Side-chain replacements in a minibinder against a bacterial EVE domain-containing protein

Target, a bacterial EVE domain-containing protein: MATWLFRGNPRDFDVNAYLQAHRDIRWFVHQQLLIPEMHLGDPVYIWRSDGGFPGTGGIVAHGFLSGPAVVRLDRNFVTWLRKEPNISIPTVLIRLDDIRLTPRSGCLLRTEILQDATLRNLHAISMPSVTNYKLTAVEDARLAQVWEARRLRDL

Starting minibinder: SKKEELERYIKIYEVELKAAKEELDIALEKWDNGERDGIWELIHQLDDEIEGLEDKIILAKIDM

In silico complex, binder last:
Amino acid sequence: MATWLFRGNPRDFDVNAYLQAHRDIRWFVHQQLLIPEMHLGDPVYIWRSDGGFPGTGGIVAHGFLSGPAVVRLDRNFVTWLRKEPNISIPTVLIRLDDIRLTPRSGCLLRTEILQDATLRNLHAISMPSVTNYKLTAVEDARLAQVWEARRLRDL
Amino acid sequence: SKKEELERYIKIYEVELKAAKEELDIALEKWDNGERDGIWELIHQLDDEIEGLEDKIILAKIDM
């Protein structure tokens, strides 16, 4: 079992609206060499880039792979597009179980991730042009701890 | 000292960050005016540069 981190950029589509409106979503897999390693039930974290809104980027959702990579565009995603995507790129299905779009709702801001000695080395930080990342076992364990700690504790 | 060295790097990164943000504003204006040839790719590249510089500044401040 592997855990994944998938990046979306608000410049390309309305990430917040898409994640809020739907529990079953599709995500592009641009790093297609990773597809054979992706299995149903694998955990997935969603990374939202700043996308023109400084300081807002970070991990904002969690879910599980719920369908294989296929060349198929989600009709619901099309209504949120800001830029026409390459429709020849495959997508995977994700079932979202946890959506935290703001710090108050428990998201992990990039600035908070940078302060963690393990998570500051995430490839999502050092390689921002890549959009599909496989977590190491150490990163997976640490992220799960930090993600759970942010669950609505600031109320 | 290490702190003085980190402060110098932060000032360099801040200068580069300001320049990258100015370039981004120009690229966004070109896109809004209908220019397309490579502009969207440039916008993404500048976003990545800006995030990288912001991250370097944050890490330098943490390490002081």

All structures and binding outcomes described here were predicted by computation, and none was measured.

1. With L28M/D55E/L59R, the first candidate was expected to be a much weaker binder than the starting design. Binder D55 had formed a salt bridge with target R110, and binder L59 had rested against target L114 and R120. The candidate could not be docked reliably. An arginine facing R120 may have been repelled, although the replacements were not tested separately. The starting design remained the current lead.

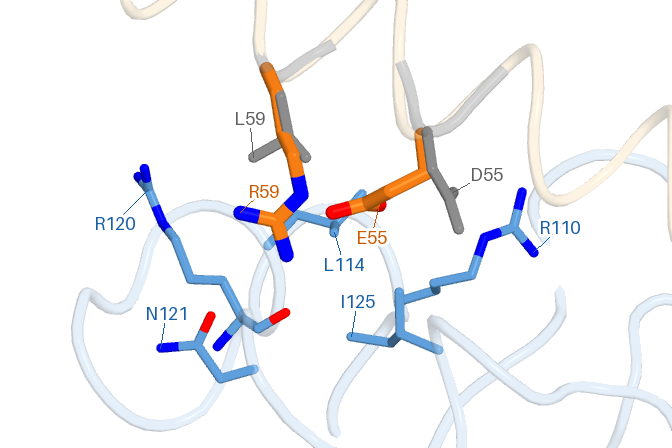
D55E/L59R, overlaid on the earlier pose near target R110, L114 and R120, with old side chains gray, new ones orange and target residues blue. In every panel, a dashed line is a polar contact in that particular model; only those that persist from model to model count as bonds in the text.

2. L28F/Q45F gave a candidate expected to bind more weakly than the current lead. Binder F28 lay against target R11, which the leucine had only grazed, while position 45 made no lasting contact with either side chain. These contacts did not explain the setback.

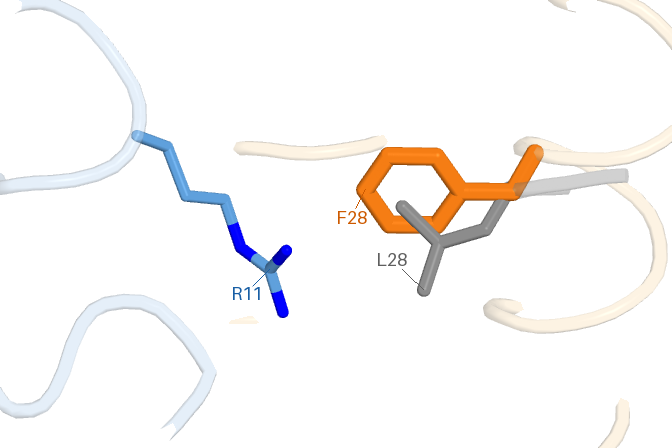
L28F beside target R11.

3. The H44I/D55S candidate was expected to be a stronger binder and became the current lead. Binder H44 had touched target N9 and hydrogen-bonded to D12, whereas the isoleucine leaned on target R11. Binder S55 replaced the salt bridge to target R110 with a hydrogen bond and stayed against L114. Between these positions, binder D47 gained a hydrogen bond to target N9, and binder D48 reached target S129. The helix may have seated better, but neither replacement could be credited alone.

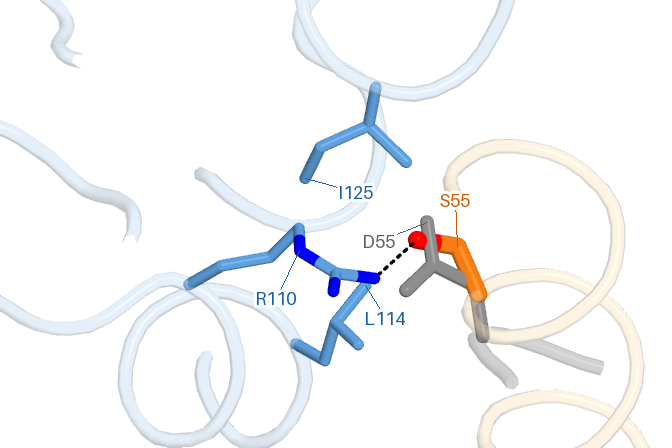
D55S among target R110, L114 and I125.

4. E41K/I44D/D63Q was expected to make a much weaker binder. Binder E41 and D63 lost their salt bridges to target K83 and R120, respectively. The new D44 paired with K83, but it also brought a negative charge close to target D12. Lost attraction and added repulsion could both have contributed.

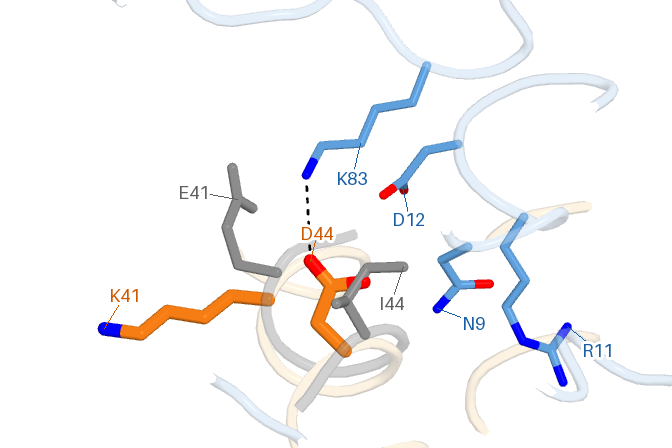
I44D/E41K with target N9, R11, D12 and K83.

5. For E5I/L28F, the expectation was a weaker binder. Binder position 5 stayed clear of the target, and F28 again met target R11, while binder W40 lost its hydrogen bond to target D12. Both candidates carrying F28 had now fallen short, which suggested, without isolating it, that the ring was unhelpful.

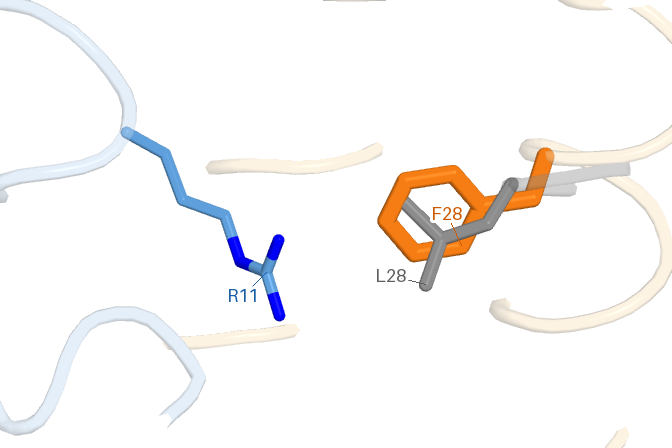
L28F next to target R11.

6. W40G alone yielded what was expected to be a stronger binder, and it was adopted as the current lead. The tryptophan had contacted target R11 and K83 and hydrogen-bonded to D12, whereas glycine merely brushed R82. However, binder W31 now settled against target L81 and R82, and binder E41 against K83. Removing the bulky ring probably let this target loop approach neighboring side chains, a gain that seemingly outweighed the lost contacts and glycine's usual cost to a helix.

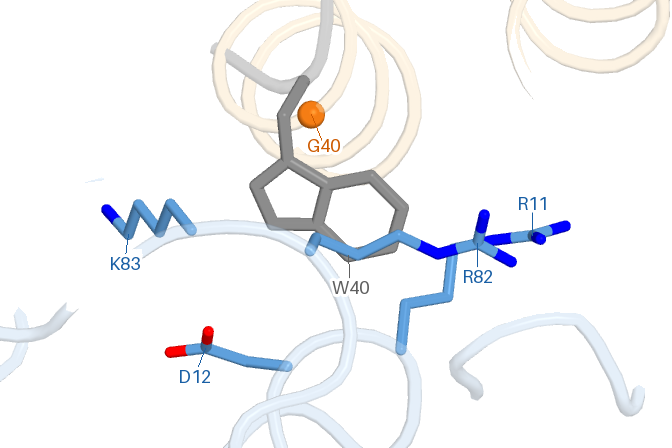
W40G with target R11, D12, R82 and K83.

7. The V15I/D48N/S55D candidate was expected to be a weaker binder than the current lead. Binder position 15 lay outside the interface, and N48 kept the aspartate's hydrogen bond to target N9 and its contacts with P128 and S129. Binder D55 restored the salt bridge to target R110 and also touched I125. The contacts offered no clear reason for the decline, but regaining that ion pair did not ensure a better prediction.

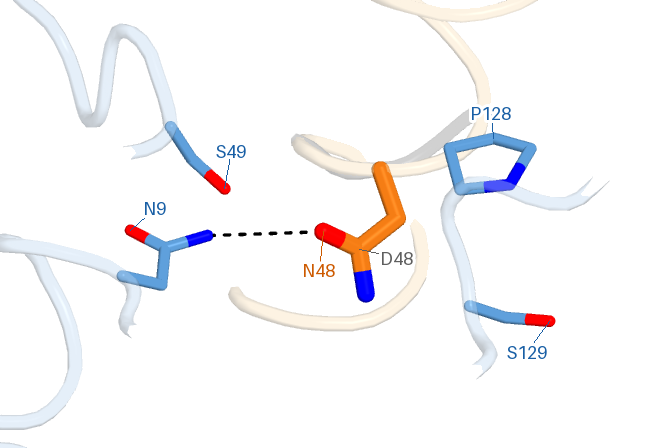
D48N among target N9, S49, P128 and S129.

8. Shortening two side chains, in E41D/I43V, also produced a candidate expected to bind more weakly. Binder D41 formed a salt bridge with target K83, but V43 lost the isoleucine's hold on target R82 and only skimmed R11. Binder W31 parted from target L81, and binder I44 from R82. Looser packing on this loop was a plausible cause.

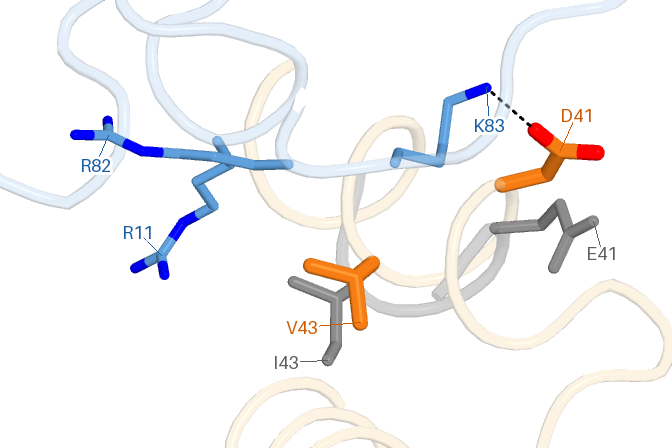
E41D/I43V near target R11, R82 and K83.

9. A much weaker binder was expected from E41N/I44V/D63E. Binder N41 hydrogen-bonded to target K83, and V44 kept the isoleucine's contacts with target R11 and D12, adding N9 and K83. Yet binder W31, I43 and V44 all left target R82, and E63, despite retaining its charge, made no salt bridge to target R120. The interface appeared to have loosened at both ends.

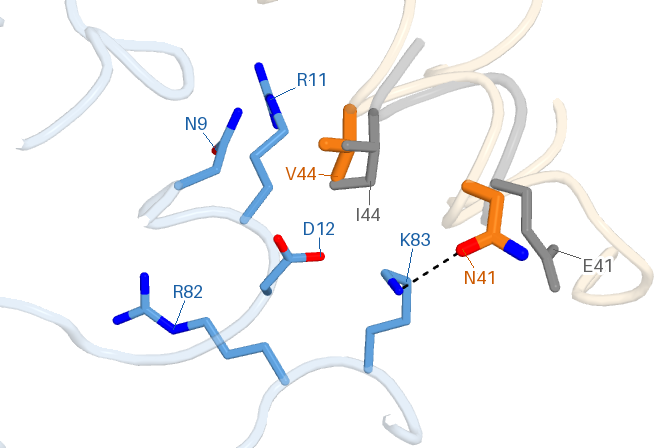
I44V/E41N with target N9, R11, D12, R82 and K83.

10. D48E/E51A was expected to weaken binding greatly. In the current lead, binder E51 formed a salt bridge with target R7, hydrogen-bonded to the backbone of D50, and lay against S49 and R110. Alanine could not supply that side-chain network, and the longer E48 may have fitted poorly between target N9 and P128. No dependable binding arrangement emerged.

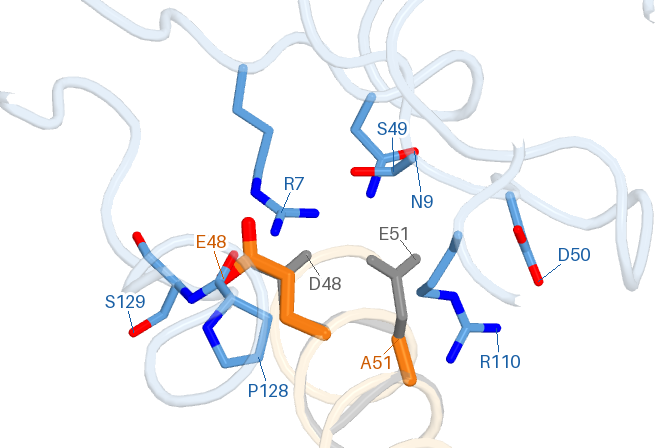
E51A/D48E, overlaid on the earlier pose with target R7, N9, D50, R110 and P128.

11. With I43W/D63W, the candidate was expected to be a much weaker binder. Binder I43 had packed against target R82, and binder D63 had paired with target R120. Tryptophan added bulk at both sites and removed the charge at the second, and either effect might explain why the model could not settle on a complex.

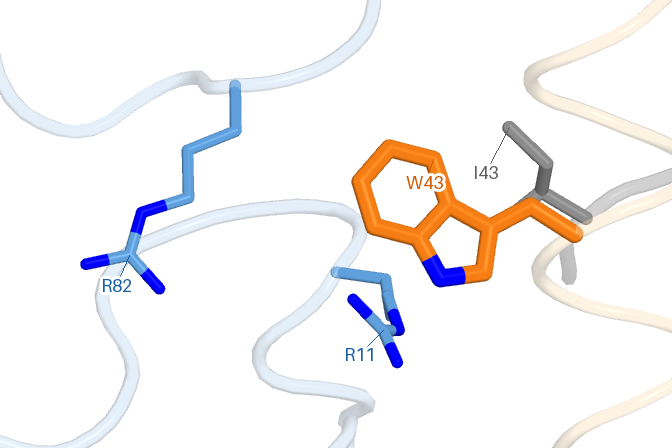
I43W near target R11 and R82.

12. I43H/D47N/S55R gave a candidate expected to be a far weaker binder. Binder D47 had hydrogen-bonded to target N9 and formed a salt bridge with R11, which neutral asparagine could not keep. Binder R55 put a positive charge where serine had bonded to target R110, and H43 replaced a nonpolar contact with target R82. The placement became uncertain, so blame could not be apportioned.

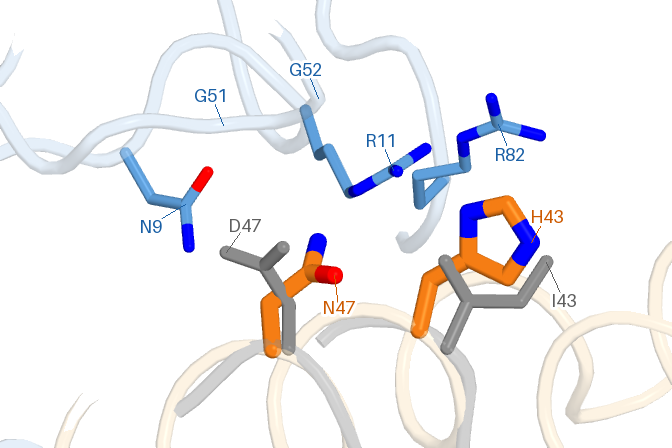
D47N/I43H, overlaid on the earlier pose with target N9, R11 and R82.

13. The D48T/E51W/G52Y candidate was likewise expected to bind far more weakly. It removed the binder carboxylates serving target N9 and R7, and put a tyrosine where binder G52 had just reached target I125 and P128. No credible complex was predicted, perhaps because large rings crowded a closely fitted polar site.

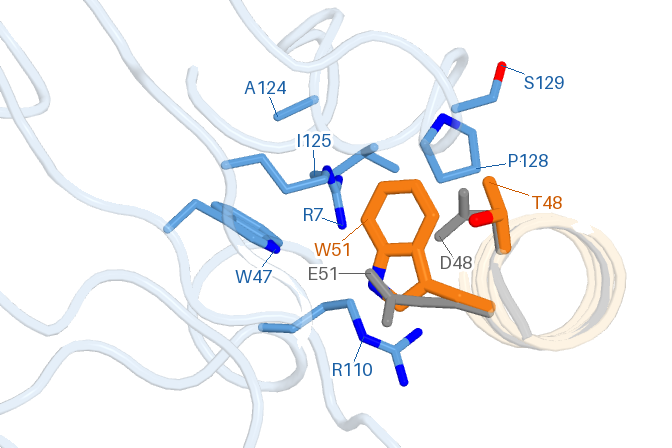
E51W/D48T, overlaid on the earlier pose with target R7, W47, R110, P128 and S129.

14. For E51K/I58K, a much weaker binder was expected. Lysine reversed the charge that binder E51 had presented to target R7 and R110, and replaced the hydrophobic contact of binder I58 with target L114. The candidate had no well-defined position on the target, consistent with repulsion from the arginines, although E51K was not tested alone.

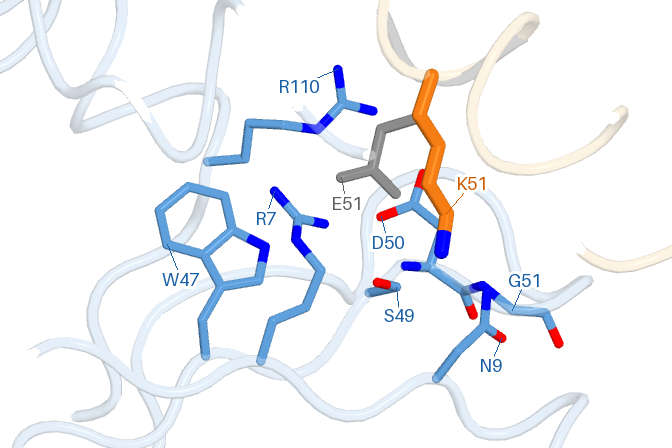
E51K, overlaid on the earlier pose with target R7, W47, D50 and R110.

15. A20V/E49Q/E54D was expected to give a stronger binder, and all three replacements passed into the current lead. Binder positions 20 and 49 had no consistent target contact before or after. Binder D54 kept the glutamate's salt bridge to target R110 and now also packed against it, while remaining near the like-charged target D50. The shorter acid may have fitted more snugly, but effects within the binder could not be excluded.

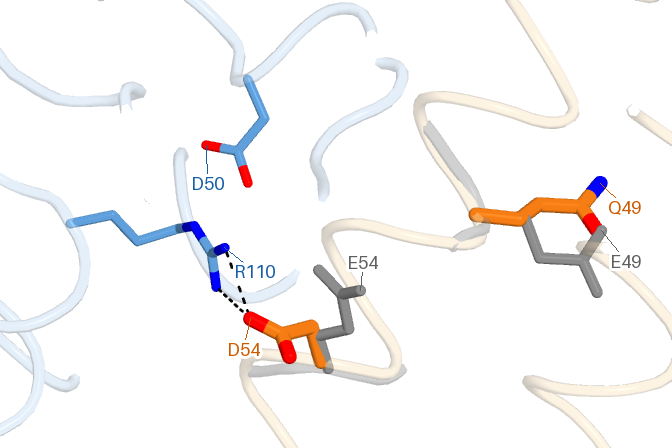
E54D/E49Q, shown with target D50 and R110.

16. The L24M candidate was expected to bind about as well as the current lead, which was retained. Methionine at this first-helix position rested on target R11, where leucine had made only glancing contact. The added packing apparently counted for little.

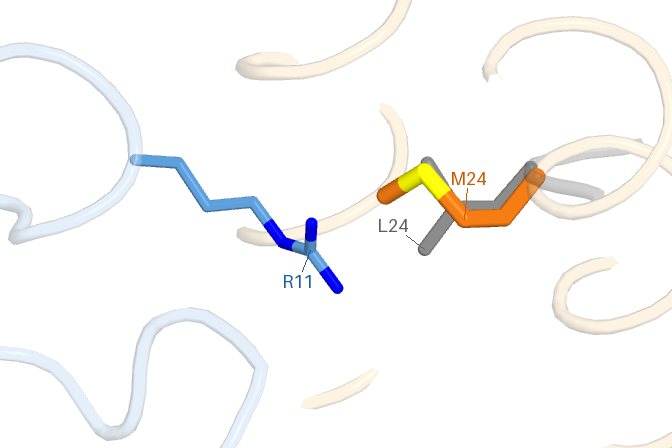
L24M beside target R11.

17. D54W/D63W produced a candidate expected to be a much weaker binder. The binder aspartates had formed salt bridges with target R110 and R120, respectively, and without them no reliable pose was found. Tryptophan can stack on arginine, but here it seemed a poor substitute for charge pairing.

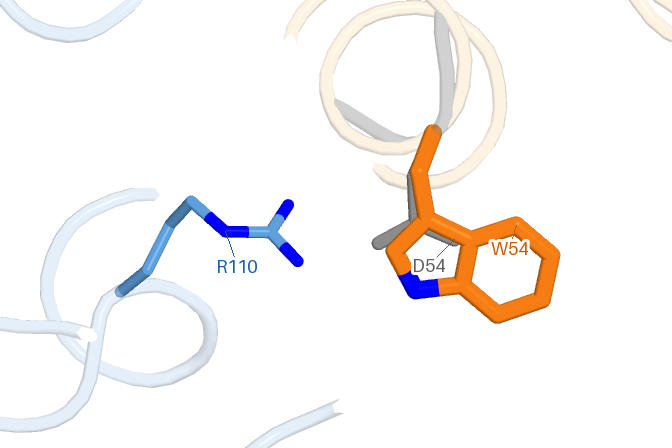
D54W, overlaid on the earlier pose beside target R110.

18. With L24E/I44L, expected binding was essentially unchanged, and the current lead stood. Binder E24 gained a salt bridge to target R11, while L44 kept the isoleucine's contacts with target D12 and R82 and added N9, R11 and K83. Since binder D47 already paired with R11, another acid may have offered little.

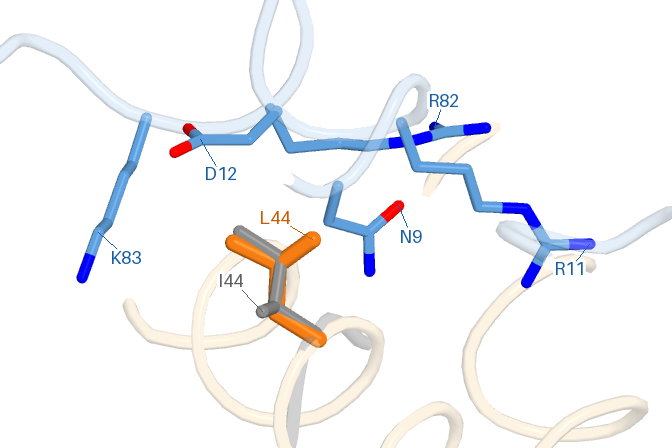
I44L among target N9, R11, D12, R82 and K83.

The best design overall was candidate 15, which carried A20V/W40G/H44I/E49Q/E54D/D55S. It was expected to be a much stronger binder than the starting design, and its interface was predicted with confidence.

Final minibinder: SKKEELERYIKIYEVELKAVKEELDIALEKWDNGERDGIGELIIQLDDQIEGLDSKIILAKIDM

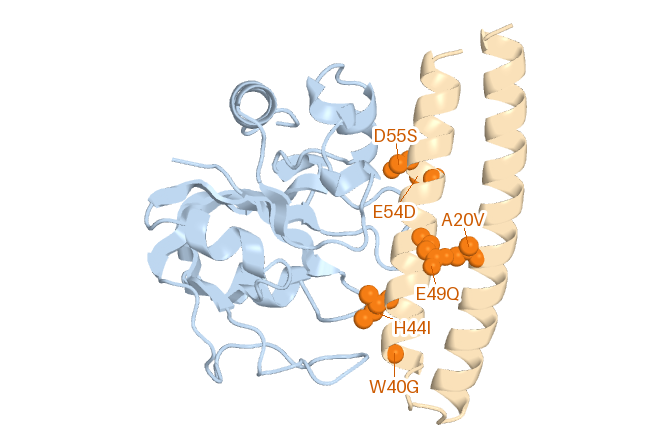
The final complex, with the target pale blue, the binder pale orange and the side chains that differ from the start as orange spheres.

The predictions favored a binder whose second helix presented acidic side chains to the target's arginines: D47 to R11, E51 to R7, D54 to R110 and D63 to R120. Hydrogen bonds reinforced this row, from binder D47 and D48 to target N9, from binder E51 to target W47 and the D50 backbone, and from the small, neutral binder S55 to target R110. Every candidate that replaced E51 or D63 was expected to bind much more weakly, though each also carried other replacements.

On either side, the predictions favored nonpolar packing. Binder W31, I43 and I44 covered the target loop around L81 and R82, with glycine at binder position 40 apparently leaving room and binder E41 resting on target K83. Binder I58, L59 and I62 lay along target L114 and Q115. The predictions argued against positive charges facing the arginines, an acid at binder position 44 beside target D12, and bulky rings at position 40 or along the acidic row. Extra contacts to target R11 from the first helix brought no predicted gain.